A nanobody against the bacterial adapter ClpS

The surface this nanobody covers on ClpS, the adapter protein of the ATP-dependent Clp protease, is almost all helix, with charged side chains set among hydrophobic ones. All structures and binding effects here are computed estimates, still to be confirmed by experiment.

Target sequence: MAVLLHNDDYTTMEFVIEVLIRFFKRTPEESVKIMLSVHERGSGVAGVYPAEIAETKVSQVMDYAKASGFPLRATTEPA

Starting nanobody: QVQLQESGGGLVQAGGSLRLSCAASGRAFRYIGMGWFRQAPGKEREFVTAISSSGSRTNYADSVKGRFTISRDNAKNTAYLQMNSLKPEDTAVYYCAGLIFLVLEGSEVVLYWGQGTQVTVSS

Modelled complex:
Amino acid sequence: MAVLLHNDDYTTMEFVIEVLIRFFKRTPEESVKIMLSVHERGSGVAGVYPAEIAETKVSQVMDYAKASGFPLRATTEPA
Amino acid sequence: QVQLQESGGGLVQAGGSLRLSCAASGRAFRYIGMGWFRQAPGKEREFVTAISSSGSRTNYADSVKGRFTISRDNAKNTAYLQMNSLKPEDTAVYYCAGLIFLVLEGSEVVLYWGQGTQVTVSS
């Protein structure tokens, strides 16, 4: 299952990078590339996991974003 | 890879001023924060200041507030530390850092370190 992050007009680019590093263990360079895909293409793949892990990642990200004051949305899809 | 190169360190009299520069390479500079840390002999590396990628957020250690100013020029991929009213206790190796601000925790996570530049403040 792929975890996708979705673009919106309020979540900062820096916060998207924070999420990718902390929750998806991406390098800084990978995080910038994924963040640019989210910004430019509407979404970006944060990582690929077994279904249960992917749903946990989505919940963790959305809870963290809500607590941080951002409407960042994450979803899963078949990889 | 982001590489960070500090310059502007040296010897200065107490009460004097010094300006440090940190040149960054790579695409990531515009999307991450920049900061300065310092390490005095026999002490742990400590936070001095940081600035967000847009420049809209800054943070300063209490010991430097009002004396030090961080800035950045994204067109030149460069961060600056203006140090005024220097004291002997400011003597340290100063490290430039690429970092992110942790929104909820109000702290920083360093992603990249520079090599460091020596600042020595004589009495």
């Amino acid at each position: 299952m792929a975890v996708l992050l979705h673009n919106d007009d309020y979540t900062t680019m820096e916060f998207v990078i924070e999420v990718l590093i902390r929750f998806f263990k991406r390098t800084p360079e990978e995080s910038v590339k994924i963040m640019l895909s989210v910004h430019e293409r509407g979404s970006g793949v944060a990582g690929v996991y077994p279904a249960e892990i992917a749903e946990t990642k989505v919940s963790q990200v959305m809870d963290y974003a809500k607590a941080s004051g951002f409407p960042l949305r994450a979803t899963t899809e078949p990889a | 890879q982001v590489q960070l190169q500090e310059s502007g360190g040296g010897l200065v009299q107490a009460g004097g001023s010094l300006r440090l520069s940190c040149a960054a390479s790579g695409r990531a500079f515009r999307y991450i924060g920049m900061g300065w840390f310092r390490q005095a002999p026999g002490k742990e590396r400590e936070f001095v200041t940081a600035i967000s990628s847009s420049g809209s957020r800054t943070n300063y250690a209490d010991s430097v507030k009002g004396r030090f100013t961080i800035s950045r020029d994204n067109a030149k991929n460069t961060a600056y530390l203006q140090m005024n009213s220097l004291k002997p206790e400011d003597t340290a190796v100063y490290y430039c850092a690429g970092l992110i601000f942790l929104v909820l925790e109000g702290s920083e996570v360093v992603l990249y370190w520079g090599q460091g530049t020596q600042v020595t403040v004589s009495s």

Numbering runs sequentially along each chain, without an antibody scheme. At the outset, the binder's CDR1 lays Tyr31 against target Met13, Val32, Met35 and Leu36, while binder Gly33 and Ser53 hydrogen-bond to target Glu14. CDR3 stretches from target Pro28, across Ile21 and Glu18, to Tyr64 and Ser68. Each step makes swaps in the best binder so far, the reference, and is compared with it.

Predicted affinity following p.Ser53Leu/p.Phe101Tyr turns out much lower. Ser53 in CDR2 hydrogen-bonds to target Glu14, whereas Phe101 in CDR3 only grazes Glu14 and Glu18. The variant has no reliable pose. Leucine lacks the hydroxyl that suits a carboxylate, but either swap could be responsible.

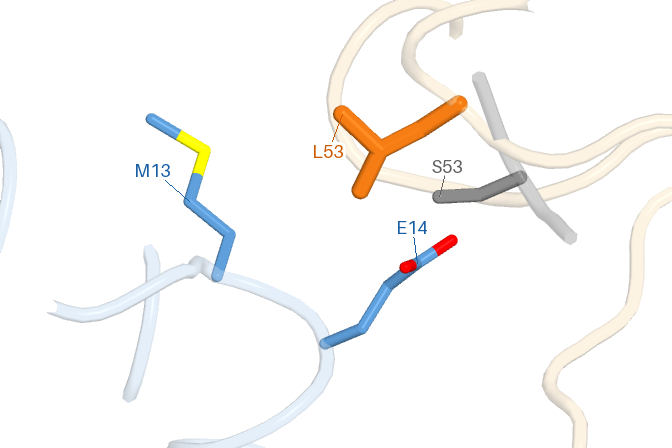
p.Ser53Leu beside target Met13 and Glu14, with the old side chain gray, the new one orange and target residues blue. Here and below, any dashes link polar atoms that lie close in one sampled model; the text counts only contacts that most of the models share.

The p.Gly33Val variant is dropped, with far weaker predicted binding. Gly33 in CDR1 hydrogen-bonds to target Glu14 through its backbone, and with valine there the complex cannot be modelled with confidence. I infer that this close approach leaves no room for a branched side chain.

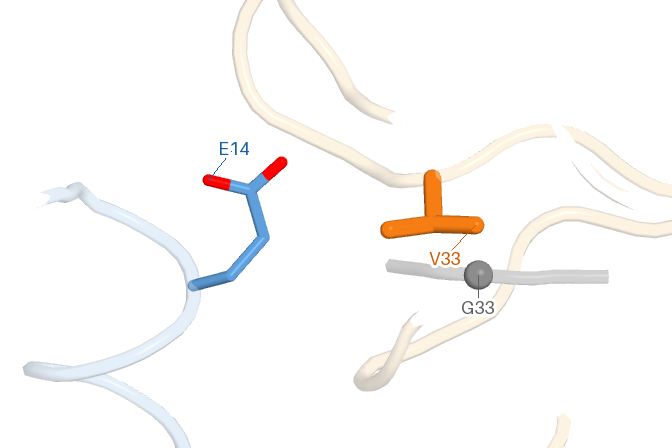
p.Gly33Val beside target Glu14.

With p.Phe101Gly, the binder is predicted to grip ClpS far better, and this becomes the reference. The ring contributes little contact, and glycine merely brushes target Glu18 and Arg22, but the interface rearranges elsewhere. Binder Ala28 now meets target Pro28, Tyr31 reaches Ile17, and the Ser107 backbone bonds to Arg22. In exchange, binder Tyr31, Leu102 and Val103 give up Leu36, Glu18 and Phe15, respectively. Less bulk or more backbone freedom probably lets the loops settle differently.

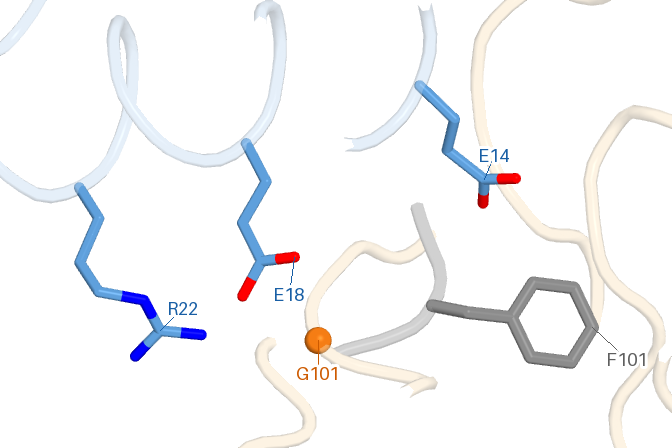
p.Phe101Gly with target Glu14, Glu18 and Arg22.

Modelled affinity after p.Ser54Tyr/p.Gly101Ser is much lower. Ser54 in CDR2 sits at the fringe of target Glu14, and Gly101 at the fringe of Glu18 and Arg22. No dependable pose emerges, and such faint contacts do not explain why.

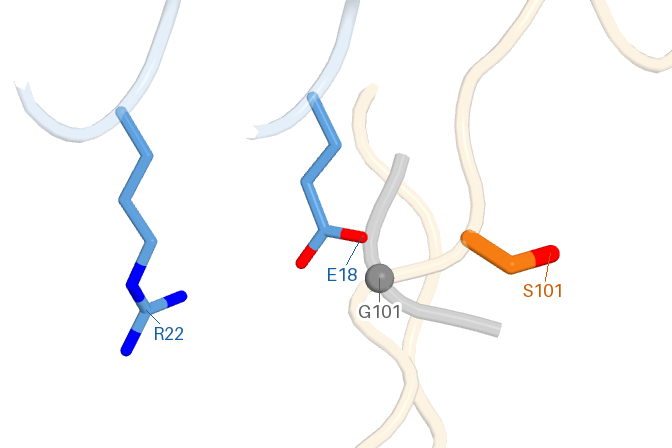
p.Gly101Ser with target Glu18 and Arg22.

The p.Tyr31Thr/p.Ile32Leu variant is set aside, as it is expected to bind far worse. The Tyr31 ring covers target Met13, Ile17, Val32 and Met35, while its CDR1 neighbor Ile32 hardly meets Glu14 and Ile17. Threonine is probably too short to span that hydrophobic patch, though the pose is uncertain and the swaps are not separated.

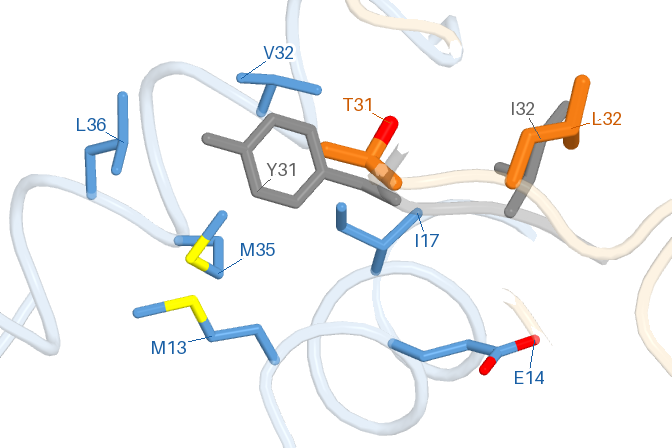
p.Tyr31Thr/p.Ile32Leu laid onto the earlier pose, near target Met13, Ile17, Val32 and Met35.

With p.Ser53Phe/p.Ser107Gly, the computed grip is much weaker. In the reference, Ser53 nestles against target Glu14 and bonds to it through backbone and side chain, while Ser107 in CDR3 bonds to Arg22 and Tyr64. Both hydroxyls go, and no convincing pose remains. As with leucine earlier, a bulky nonpolar group at 53 seems a poor partner for glutamate.

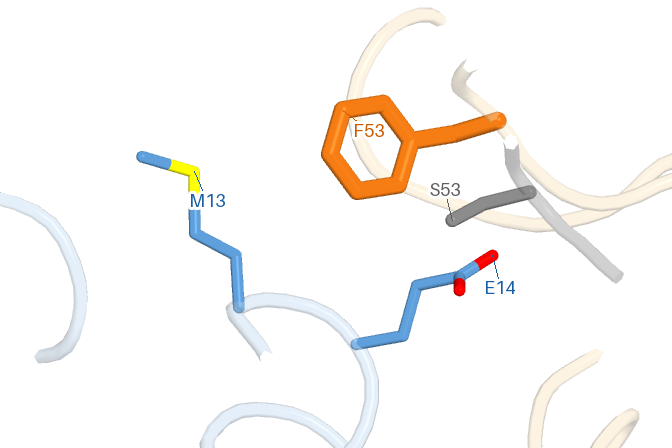
p.Ser53Phe beside target Met13 and Glu14.

Predicted affinity following p.Ile100Ala/p.Leu104Ile falls steeply. In CDR3, Ile100 rests on target Glu18 and Ile21, and Leu104 on Tyr64 and Ala67. Alanine shortens the first side chain and isoleucine moves the branch of the second. Either could spoil the fit, and the variant cannot be placed reliably.

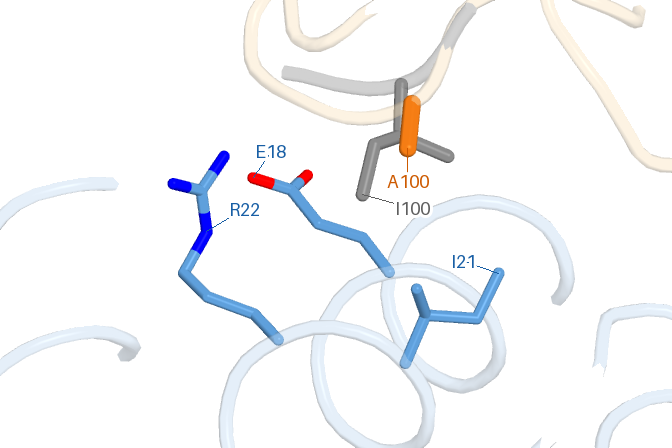
p.Ile100Ala laid onto the earlier pose, with target Glu18, Ile21 and Arg22.

The p.Ser52Asn/p.Leu111Ile variant is a keeper, predicted to bind better, and takes over as the reference. Asn52 in CDR2 only skims target Glu14, as serine does, and Ile111 in CDR3 lies against Ile21, as leucine does. The contacts do not account for the gain, and neither swap can claim it alone.

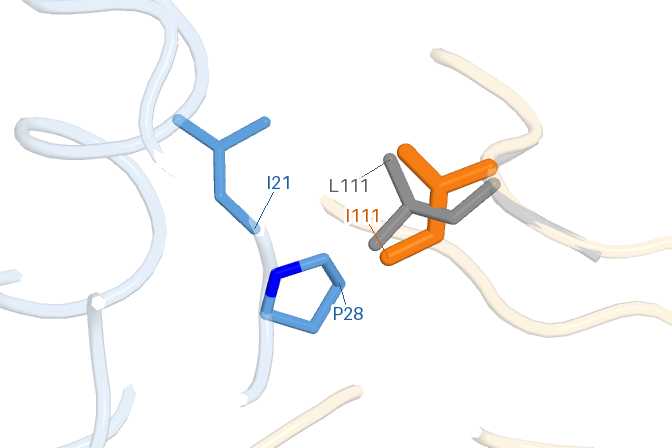
p.Leu111Ile with target Ile21 and Pro28.

With p.Ile100Phe, the binder is expected to hold ClpS far less well. Isoleucine fits against target Glu18 and Ile21, whereas phenylalanine yields no trustworthy pose. Because this swap comes alone, it shows that hydrophobicity is not enough here; the ring is presumably too large or the wrong shape.

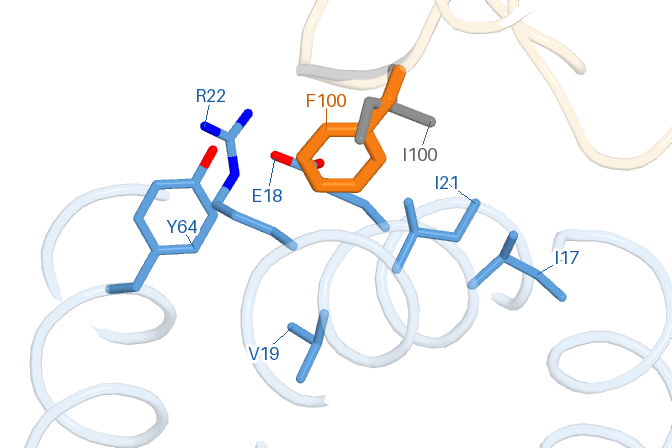
p.Ile100Phe laid onto the earlier pose, near target Ile17, Glu18, Ile21 and Arg22.

Computed affinity after p.Tyr31Gly/p.Val109Phe is much lower. Glycine removes the ring covering target Met13, Ile17, Val32 and Met35, while phenylalanine adds bulk where CDR3 just grazes Arg22. The pose is again unresolved. I suspect the missing ring, in line with the threonine variant, but the partner swap may contribute.

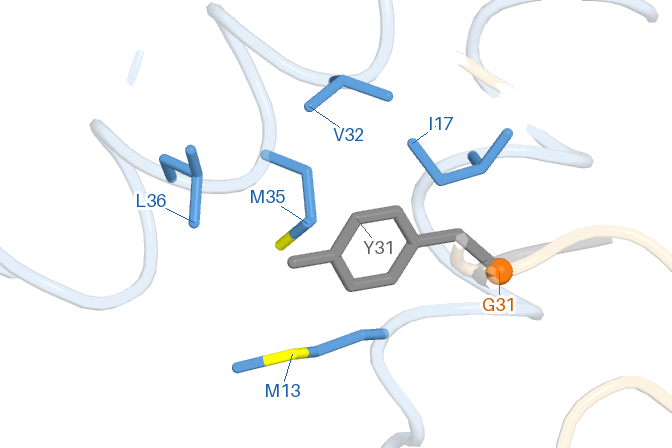
p.Tyr31Gly laid onto the earlier pose, near target Met13, Ile17, Val32 and Met35.

The p.Ala28Ile/p.Ile111Leu variant is kept as the new reference, with stronger predicted binding. Ala28 in CDR1 rests on target Pro28, and isoleucine extends that contact to Ile17. The restored Leu111 still lies on Ile21. Elsewhere, binder Leu104 picks up target Ser68 and Val103 loses Phe70. The added hydrophobic reach at 28 is a plausible cause, although it is not isolated.

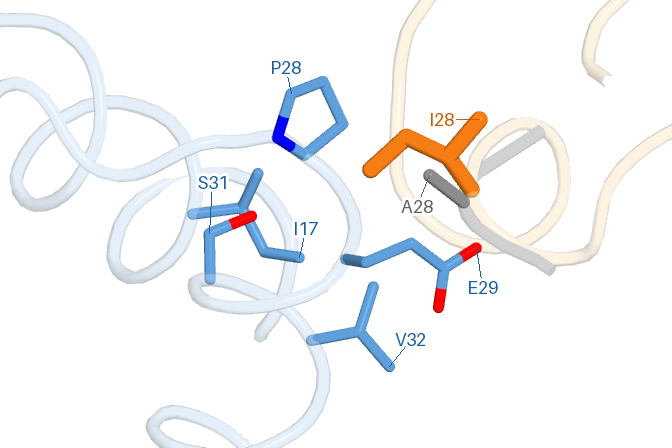
p.Ala28Ile with target Ile17, Pro28 and Val32.

With p.Ile28Ala/p.Leu104Ala, the modelled grip weakens sharply. Ala28 loses target Ile17 and only brushes Pro28, Glu29 and Val32. Ala104 has no lasting contact, where leucine covers Tyr64, Ala67 and Ser68. The salt bridge from binder Arg27 to target Glu29 also goes, as does Val103's contact with Ser68. Trimming both side chains appears to loosen both ends of the interface.

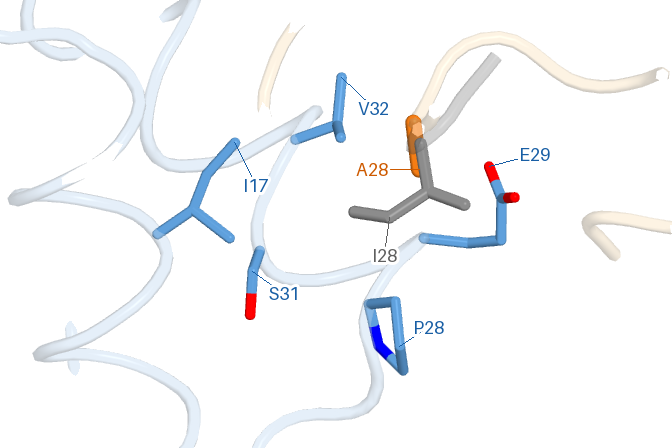
p.Ile28Ala with target Ile17, Pro28, Glu29 and Val32.

Predicted affinity following p.Ile28Phe/p.Ser107Gln turns out far lower. Phe28 keeps target Pro28 but trades Ile17 for Val32, while Gln107 preserves the backbone bond to Arg22. Binder Arg27 loses both Glu29 and Val32, and Gly33 loses its bond to Glu14. These losses all fall in CDR1, suggesting that the ring displaces that loop, though glutamine is not cleared.

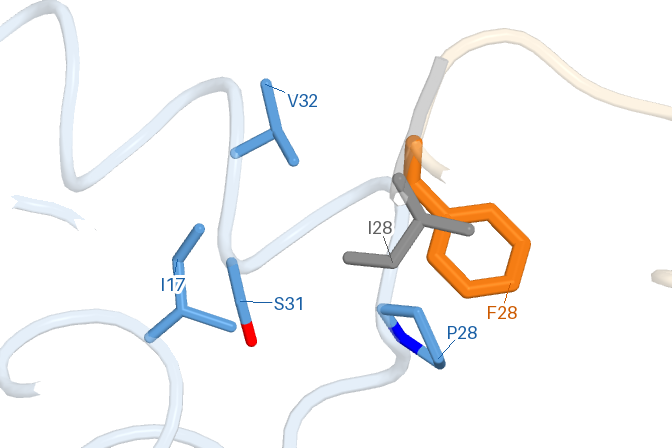
p.Ile28Phe with target Ile17, Pro28 and Val32.

The p.Ser107Tyr variant brings no real gain or loss in predicted binding, so the reference stands. Tyrosine keeps the backbone bond to target Arg22 and adds packing against Arg22 and Tyr64. The position evidently has room for a ring, but extra contact need not improve a design.

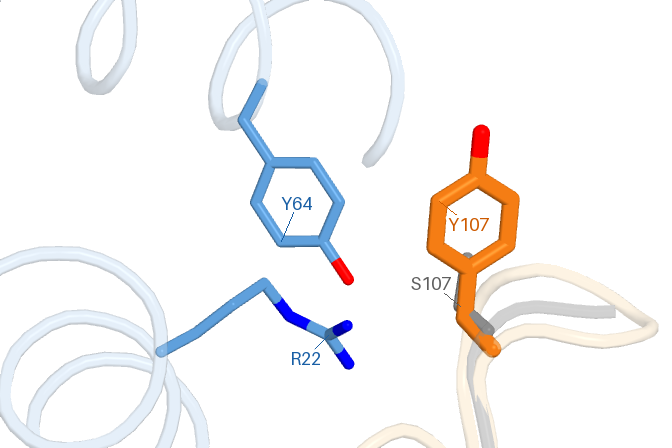
p.Ser107Tyr with target Arg22 and Tyr64.

With p.Ile32Glu/p.Ile100Gly, the binder is predicted to grip far worse. Glu32 brings a negative charge to a position bordering target Glu14 and Ile17, and Gly100 removes the side chain resting on Glu18 and Ile21. With no credible pose, repulsion and lost packing both remain possible explanations.

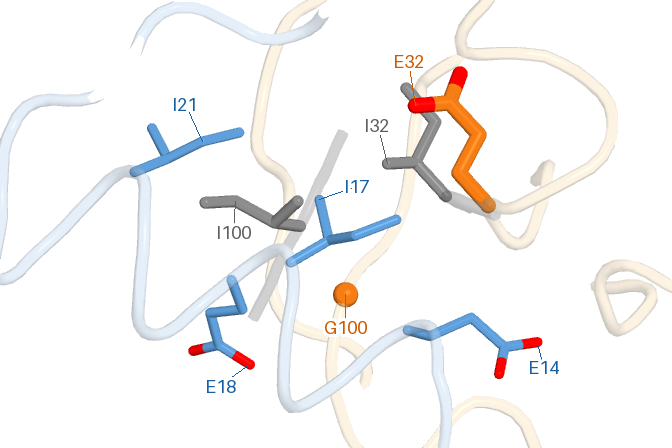
p.Ile32Glu/p.Ile100Gly with target Glu14, Ile17, Glu18 and Ile21.

Modelled affinity after p.Tyr31Phe/p.Leu111Ser is much lower. Phe31 covers the same target residues as tyrosine, but Ser111 lets go of Ile21. The binder shifts: its framework Val2 meets target Pro28, the Arg27 salt bridge to Glu29 breaks, and Gly33 and Ser53 lose their backbone bonds to Glu14. The loss of leucine is the likelier cause, though the tyrosine hydroxyl could also matter.

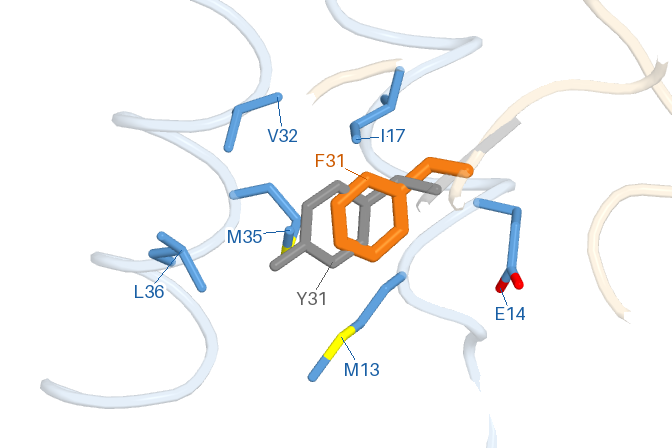
p.Tyr31Phe with target Met13, Ile17, Val32 and Met35.

The p.Asn52Lys/p.Leu104Ser variant is dropped, with weaker predicted binding. Lys52, despite its positive charge, only grazes target Glu14, like asparagine. Ser104 gives up leucine's hold on Tyr64, Ala67 and Ser68. The binder's Arg27 salt bridge and Val103 contact disappear too, as in the variant carrying Ala104, which suggests that leucine helps steady the whole pose.

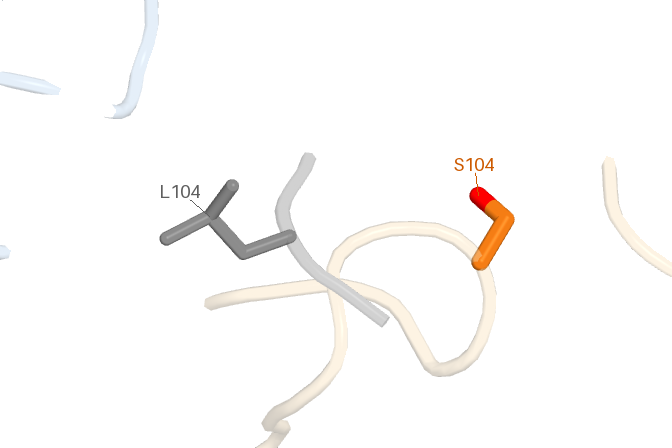
p.Leu104Ser, with the old binder laid onto the new pose and no target residue close enough to draw.

The best design overall carries p.Ala28Ile/p.Ser52Asn/p.Phe101Gly, with Leu111 back in place. It has a confidently modelled interface and is predicted to bind far better than the starting nanobody.

Final nanobody: QVQLQESGGGLVQAGGSLRLSCAASGRIFRYIGMGWFRQAPGKEREFVTAINSSGSRTNYADSVKGRFTISRDNAKNTAYLQMNSLKPEDTAVYYCAGLIGLVLEGSEVVLYWGQGTQVTVSS

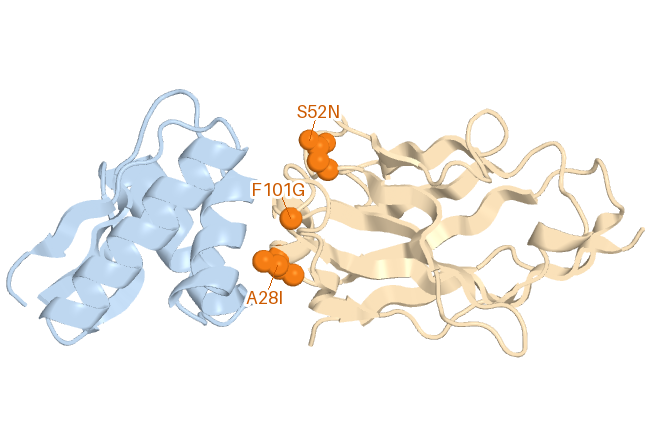
The whole final complex, with ClpS pale blue, the binder pale orange and side chains that differ from the start as orange spheres.

For this face of ClpS, the predictions favor closely sized hydrophobic side chains. On the binder, that means Ile28 against target Ile17 and Pro28, Tyr31 over the patch around Met13 and Val32, Ile100 and Leu111 on Ile21, and Leu104 against Tyr64, Ala67 and Ser68. They also favor small residues, Gly33 and Ser53, bonding to target Glu14, an Arg27 able to reach Glu29, and glycine at 101. Position 107 bonds to Arg22 through its backbone and accepts serine or tyrosine.

The predictions argue against bulk at 33 or 53, phenylalanine at 28, 100 or 101, and trimming the hydrophobic anchors. The evidence is firmest at 33, 100 and 101, where swaps are tested alone; the other warnings rest on paired changes.